# Nanobody mutations against a UPF0147 family protein

The target was a UPF0147 family protein from Candidatus Woesearchaeota archaeon.

Target sequence: MVGKKQVDQVIEFLSDLKEESGVPKNVKSKIQEIINSLHDRSDISIKINKALTNLEEIADDANMQSYTRTQIWNVISLLEKLAC

Starting nanobody, numbered sequentially along the chain: EVQLQASGGGLVQAGGSLRLSCAASGRTSDIYIFAWFRQAPGKEREFVTAINYKNGGTSYTDSVKGRFTISRDNAKNTVYLEMNSLKPEDTAVYYCATFGFIIDEDDDDLNFYNYWGQGTQVTVSS

Backbone model:
Amino acid sequence: MVGKKQVDQVIEFLSDLKEESGVPKNVKSKIQEIINSLHDRSDISIKINKALTNLEEIADDANMQSYTRTQIWNVISLLEKLAC
Amino acid sequence: EVQLQASGGGLVQAGGSLRLSCAASGRTSDIYIFAWFRQAPGKEREFVTAINYKNGGTSYTDSVKGRFTISRDNAKNTVYLEMNSLKPEDTAVYYCATFGFIIDEDDDDLNFYNYWGQGTQVTVSS
């Protein structure tokens, strides 16, 4: 289902998103926490479910730019597909 | 591949309304996000609004909240942008775009993609 390579690619995408112009500090920190949890040595399925929970929490953050929120939705949809 | 056809632009007086359409054709089963962007003369392209095609959730940039509405028609693979209370500052070329991902069958690589339609001009006169 989900391999280390796909997890690494999600990390890379989140890292790029975090560095986009106009991303607030609190959103950068939350994305970094998700990146850190995906680097954890836990089972891949545990990491994916933890990342989903955290992403869903930040998707409602009022300070997030609309574009960033849209990309978070895209990552959530991807991880949900991978978790199946 | 996905082809996007944007239409509905035009000239309108301040306070007026327009409805833009973006029709998708081709391989649409992987579409997750439809979005509208705009680019005014001398400015960078900016995000306007998006809709999550699967669950209908919407997102708007602050300057259009309460005035613009994005919606979808699943039967037509079409999204709409209803623009009300238009201001001269809304003058721009409006682009529709779609975002998603592909998992490569050969090596399981993830590839995030976007497809862009041709722009449609919206001009709001004083």
């Amino acid at each position: 289902m989900v391999g280390k390579k796909q997890v690494d690619q999600v990390i890379e995408f989140l890292s790029d998103l975090k560095e986009e112009s106009g991303v607030p500090k609190n959103v950068k920190s939350k994305i970094q926490e998700i990146i850190n949890s995906l680097h954890d040595r836990s089972d891949i399925s545990i990491k994916i479910n933890k990342a989903l929970t955290n992403l869903e929490e930040i998707a409602d953050d009022a300070n997030m730019q609309s574009y960033t929120r849209t990309q978070i939705w895209n990552v959530i949809s991807l991880l949900e597909k991978l978790a199946c | 591949e996905v082809q996007l056809q944007a239409s509905g632009g035009g000239l309108v007086q301040a306070g007026g309304s327009l409805r833009l359409s973006c029709a998708a054709s081709g391989r649409t089963s992987d579409i997750y996000i439809f979005a509208w962007f705009r680019q005014a003369p001398g400015k960078e392209r900016e995000f306007v609004t998006a809709i999550n095609y699967k669950n209908g959730g919407t997102s708007y940039t602050d300057s259009v909240k309460g005035r613009f509405t994005i919606s979808r028609d699943n039967a037509k693979n079409t999204v709409y942008l209803e623009m009300n209370s238009l201001k001269p500052e809304d003058t721009a070329v409006y682009y529709c775009a779609t975002f998603g991902f592909i998992i490569d069958e050969d090596d399981d690589d993830l590839n995030f993609y976007n497809y862009w339609g041709q722009g449609t001009q919206v001009t709001v006169s004083s």

All structures and outcomes described here were computed, and none was verified in the laboratory.

## F101W

With F101W in CDR3, the nanobody was predicted to bind more tightly than the starting design. Phenylalanine had rested against target S77, L78 and K81. Tryptophan kept these contacts and added a hydrogen bond to S77, suggesting that a larger ring with a polar NH suited this partly polar surface. Elsewhere, the nanobody backbone gained a hydrogen bond from G100 to target N74 and lost that from Y60 to target S66. This design became the baseline.

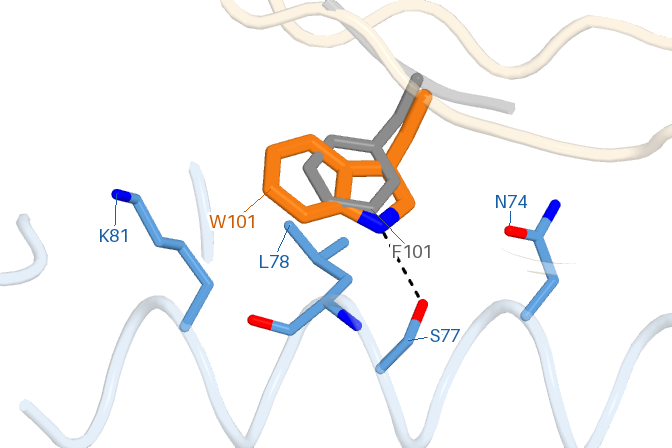
F101W, with the old side chain in gray, the new one in orange and target N74, S77, L78 and K81 in blue. Each close-up shows one of several predicted models, with close polar atoms joined by dashes; some don't hold up in repeat predictions, and the text doesn't count them.

## Y32F

Y32F in CDR1 left predicted binding essentially unchanged. Either ring lay against target S77, so the tyrosine hydroxyl appeared to contribute little. The backbone of nanobody D108 gained a hydrogen bond to target Q6, but the baseline stayed as it was.

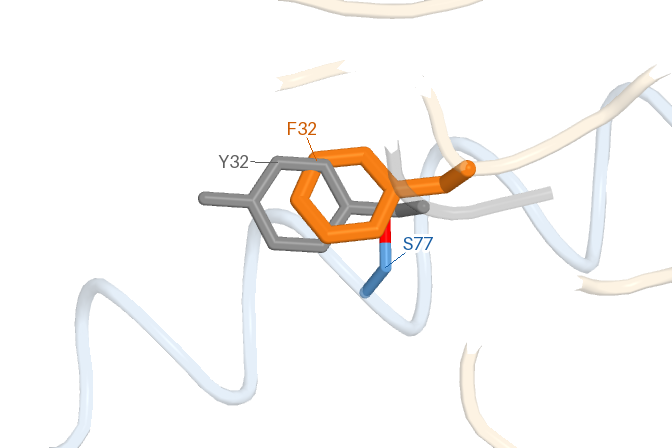
Y32F beside target S77.

## F99Y

Tighter binding was predicted for F99Y in CDR3. Phenylalanine had contacted target Y67 and T70. Tyrosine also reached Q71, hydrogen-bonded to T70 and bonded through its backbone to N74. Its hydroxyl plausibly suited these polar neighbors while the ring preserved the packing. Other contacts shifted too: nanobody W101 left target S77 and met F13, and nanobody S59 bonded to the backbone of target S66. The mutation was carried forward.

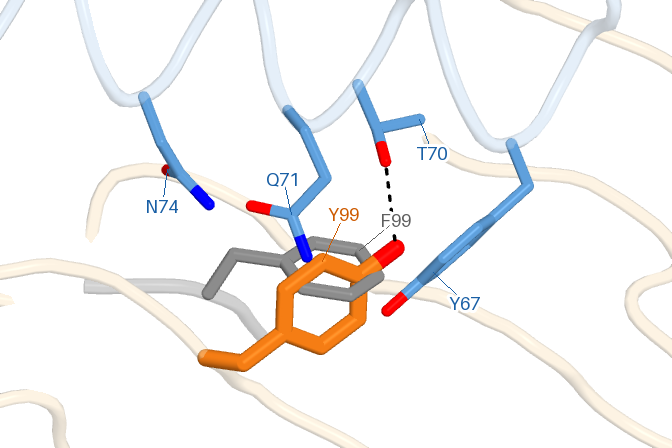
F99Y among target Y67, T70, Q71 and N74.

## Y99M

Y99M, at the same position, was predicted to bind more weakly than the baseline. Methionine only grazed target Y67, Q71 and N74, and the hydrogen bonds to T70 and N74 disappeared. A flexible chain probably filled this site less well than an aromatic ring. New packing by nanobody I33, A50 and F112 did not compensate, and Y99 was retained.

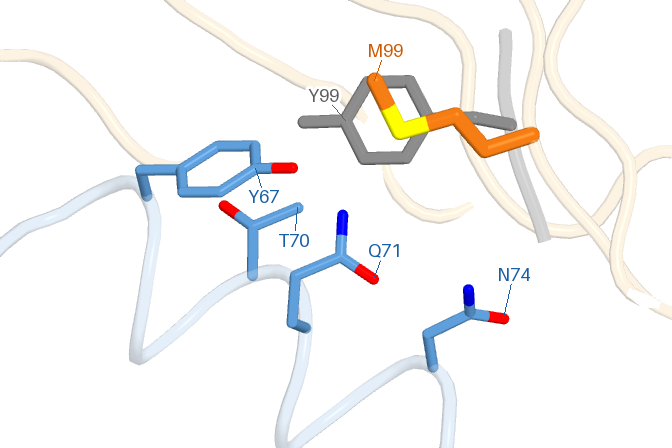
Y99M with target Y67, T70, Q71 and N74.

## I33W+I103D+D108V

The I33W+I103D+D108V design was predicted to bind far more weakly and was discarded. In the baseline, I33 in CDR1 lay against target T70 and W73. In CDR3, I103 touched target L82 and the D108 backbone bonded to target Q6. The mutant could not be placed reliably, so its contacts were unknown. Crowding at 33, a charge beside leucine at 103 or an altered loop at 108 could each have contributed.

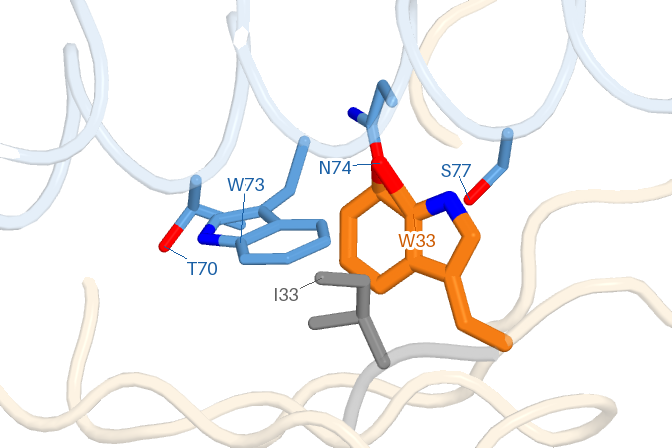
I33W near target T70, W73, N74 and S77.

## T58W+D109E+L110Q

Predicted binding fell sharply with T58W+D109E+L110Q. T58 in CDR2 had only brushed target W73. In CDR3, D109 had formed a salt bridge with target K5, and L110 had nestled against target Q6, Q9 and L78. No dependable arrangement emerged for the mutant. Replacing hydrophobic leucine with polar glutamine was a plausible cause, but could not be separated from the other mutations. None was kept.

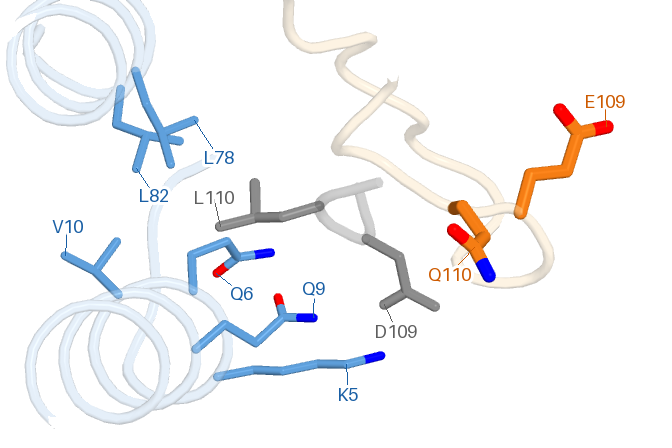
L110Q and D109E, laid onto the baseline pose, with target K5, Q6, Q9, V10, L78 and L82.

## I33D

I33D alone, in CDR1, was predicted to bind much more weakly. Isoleucine had offered a nonpolar surface to target T70 and W73, whereas aspartate left the binding mode uncertain. A carboxylate here would probably have had to shed water without gaining a charged partner. The baseline kept I33.

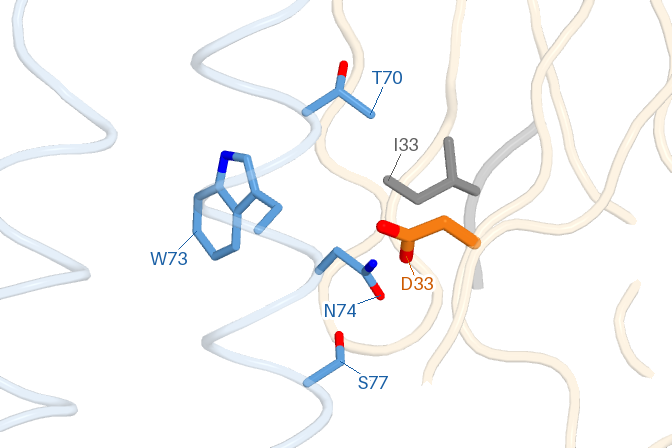
I33D near target T70, W73, N74 and S77.

## D108Q

The CDR3 mutation D108Q weakened predicted binding and was not adopted. The backbone hydrogen bond to target Q6 survived, so the local contacts did not explain the result. Farther away, nanobody Y99 lost its hydrogen bond to target T70 and its contact with Q71, and nanobody S59 lost its bond to the target S66 backbone. With nanobody Y60 and F112 gaining contacts, the interface may have shifted as a whole.

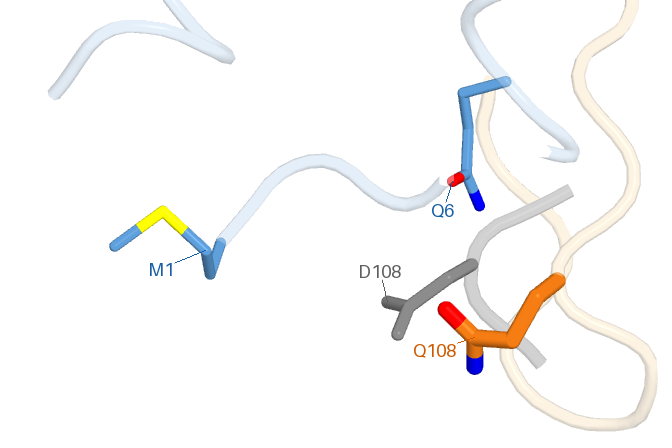
D108Q beside target M1 and Q6.

## A50D

With A50D in CDR2, the nanobody was predicted to bind far more weakly. Alanine had sat just within reach of target T70 and W73, and the mutant had no well-defined position on the target. The site probably offered too little room or water for a larger, charged group. A50 was retained.

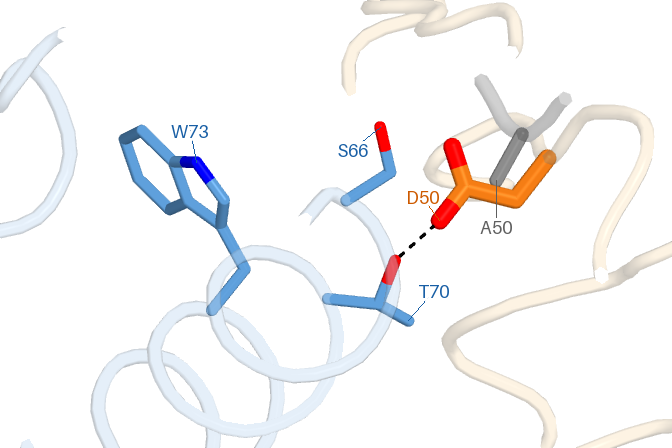
A50D near target S66, T70 and W73.

## W101M+D109W+L110T

Much weaker binding was predicted for W101M+D109W+L110T, all in CDR3. The design replaced the ring that lay against target F13, N74 and L78, the acid paired with target K5, and the leucine beside target Q6, Q9 and L78. No trustworthy complex was obtained, and the loss could not be assigned to any single mutation. The baseline was unchanged.

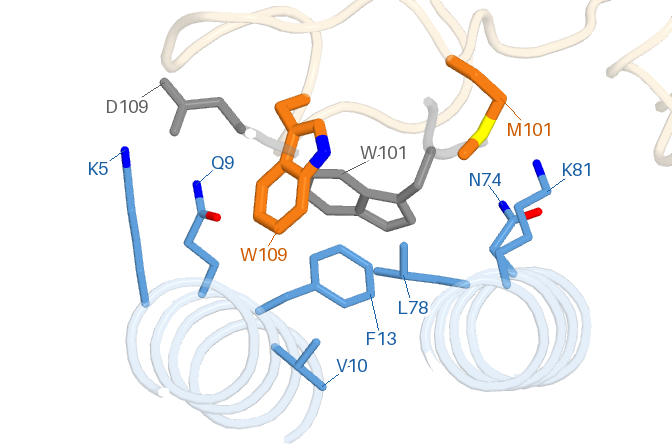
D109W and W101M, laid onto the baseline pose, with target K5, Q9, V10, F13, N74, L78 and K81.

## D108P

D108P in CDR3 was predicted to bind far more weakly and was set aside. Aspartate had bonded to target Q6 through its backbone. Proline lacks a backbone NH and restricts loop geometry, either of which might have disrupted this region, although the modelled complex was too uncertain to show how.

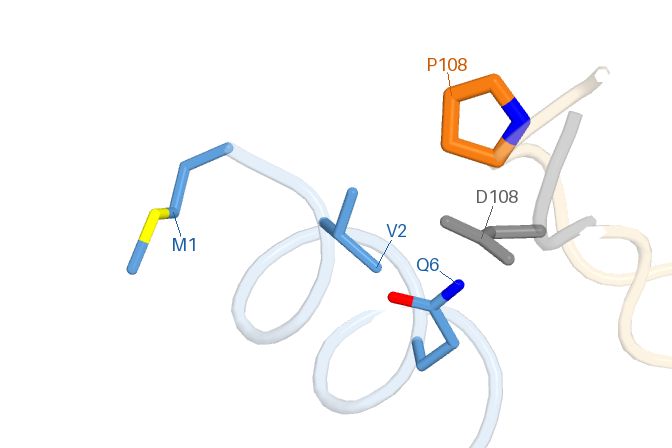
D108P near target M1, V2 and Q6.

## S59Q

The S59Q design, mutated in CDR2, was predicted to bind more weakly. Serine had touched target S66 and W73 and hydrogen-bonded to R69 and the S66 backbone. Glutamine kept the R69 bond and lay against R69, T70 and W73, but lost S66, perhaps because it was too long for that close approach. Nanobody Y99 also lost its hydrogen bonds to target T70 and N74. The mutation was dropped.

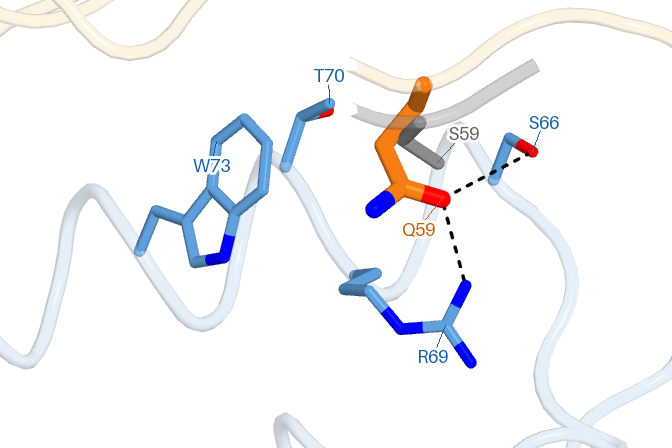
S59Q among target S66, R69, T70 and W73.

## S59G

S59G also lowered predicted affinity. Without a side chain, the residue lost its hydrogen bonds to target S66 and R69 and only skimmed W73. Nanobody Y99 again lost its bonds to target T70 and N74. Together with S59Q, this suggested that the position favored a short polar side chain, and serine stayed.

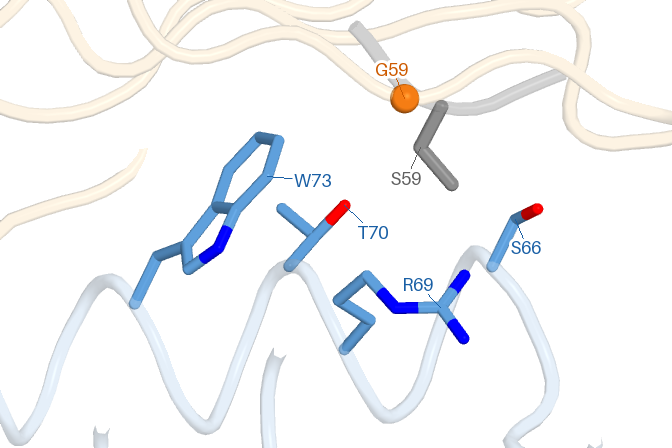
S59G among target S66, R69, T70 and W73.

## N52V+G57K+L110I

Together, N52V+G57K+L110I gave a design predicted to bind more tightly, which became the baseline. In CDR2, valine preserved asparagine's contact with target W73, and lysine lay against that ring where glycine had hardly reached it. Both plausibly offered the indole more aliphatic surface. In CDR3, isoleucine retained leucine's contacts with target Q6, Q9 and L78 and its backbone bond to Q9. Some contacts were lost, including that of nanobody I33 with target W73, and no mutation could be credited individually.

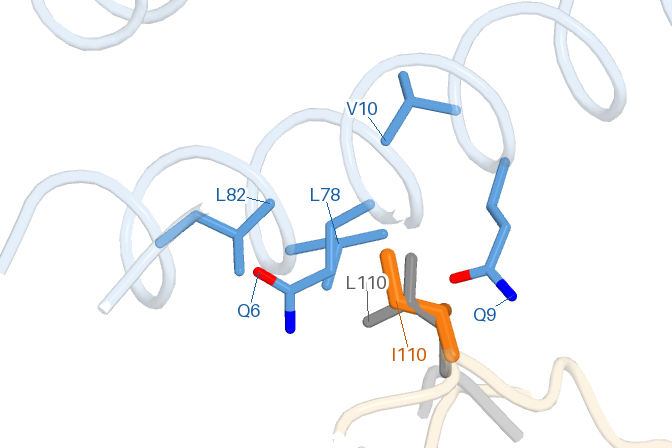
L110I with target Q6, Q9, V10, L78 and L82.

## D107T

D107T in CDR3 was predicted to bind more weakly than the new baseline. Aspartate had scarcely touched target K5, whereas threonine formed a backbone hydrogen bond to it. However, nanobody Y99 lost its hydrogen bond to target T70 and its contact with Q71. These losses may have outweighed the local gain, and the design was not kept.

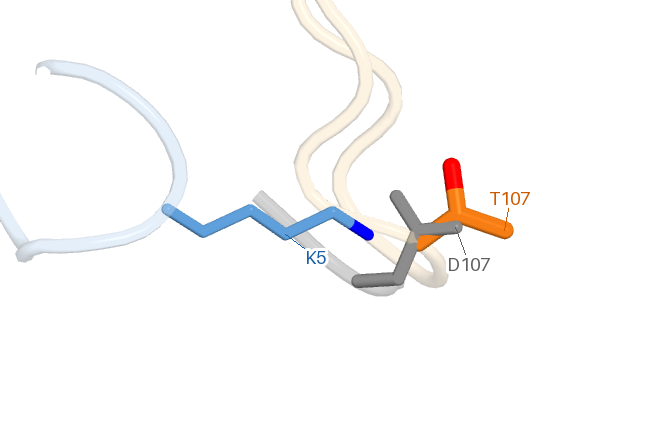
D107T beside target K5.

## Y32D+Y53R+D107T+D108G

The Y32D+Y53R+D107T+D108G design was predicted to bind more tightly, and all four mutations were carried forward. In CDR1, tyrosine had touched target N74 and S77. Aspartate kept S77 and formed a salt bridge with K81, a plausible source of the gain. Neither residue at CDR2 position 53 contacted the target consistently.

In CDR3, T107 gained a backbone hydrogen bond to target K5, and G108 kept the backbone bond to target Q6. Because D107T alone had been unfavorable, its effect was either offset or altered here, perhaps by glycine's flexibility. Nanobody I33 regained target W73, while nanobody Y99 lost its hydrogen bond to target T70, which was evidently not essential.

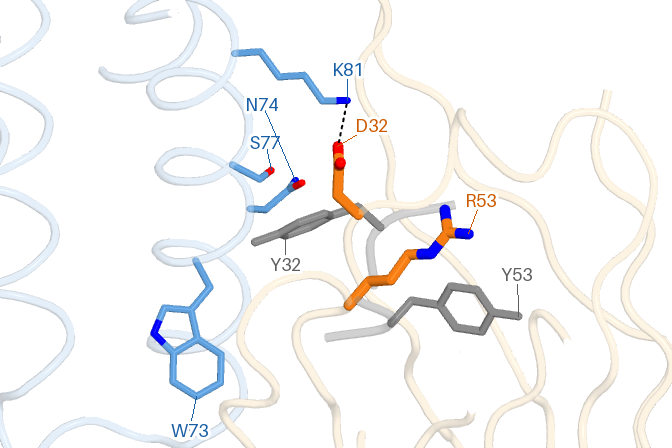
Y32D and Y53R with target W73, N74, S77 and K81.

## N55S

Predicted binding was about the same after N55S in CDR2. Neither asparagine nor serine made lasting contact with the target, consistent with a neutral exchange of small polar residues outside the interface. The baseline was retained.

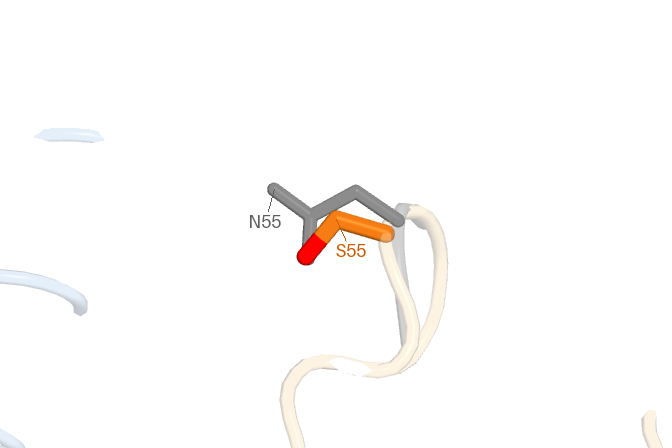
N55S, with no target residue close enough to be drawn.

## Final design

The best design was Y32D+N52V+Y53R+G57K+F99Y+F101W+D107T+D108G+L110I. It was predicted to bind far more tightly than the starting nanobody, with a confidently modelled interface on the target's helices.

Final sequence: EVQLQASGGGLVQAGGSLRLSCAASGRTSDIDIFAWFRQAPGKEREFVTAIVRKNGKTSYTDSVKGRFTISRDNAKNTVYLEMNSLKPEDTAVYYCATYGWIIDEDTGDINFYNYWGQGTQVTVSS

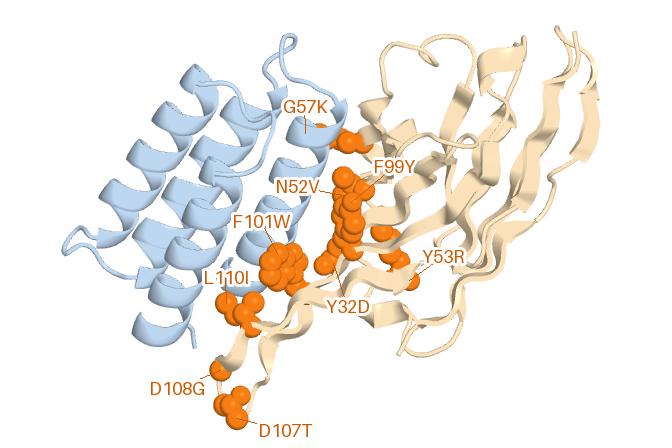
The final complex, with the target in pale blue, the nanobody in pale orange and side chains that differ from the start as orange spheres.

## What the predictions favored

The predictions favored aromatic CDR3 residues able to form hydrogen bonds. In the final complex, nanobody Y99 lay against target N74, and W101 against target F13, N74 and L78. Only these substitutions improved predicted binding on their own. Aliphatic I103 and I110 extended the nanobody's coverage to target L82.

Around target T70 and W73, the preferred nanobody residues were hydrophobic I33, small A50 and short, polar S59, joined by V52 and K57 as part of a combination. Framework F37 and F47, never mutated, covered target Y67. Acidic residues suited sites facing lysines, with nanobody D32 opposite target K81 and D109 opposite target K5, although neither pairing was tested alone. Nanobody positions 107 and 108 engaged target K5 and Q6 through the backbone.

In the nanobody, the predictions argued against aspartate at 33 or 50, methionine at 99, glutamine or glycine at 59, and proline or glutamine at 108. Polar replacements at 103 or 110 also appeared risky, but were seen only alongside other mutations.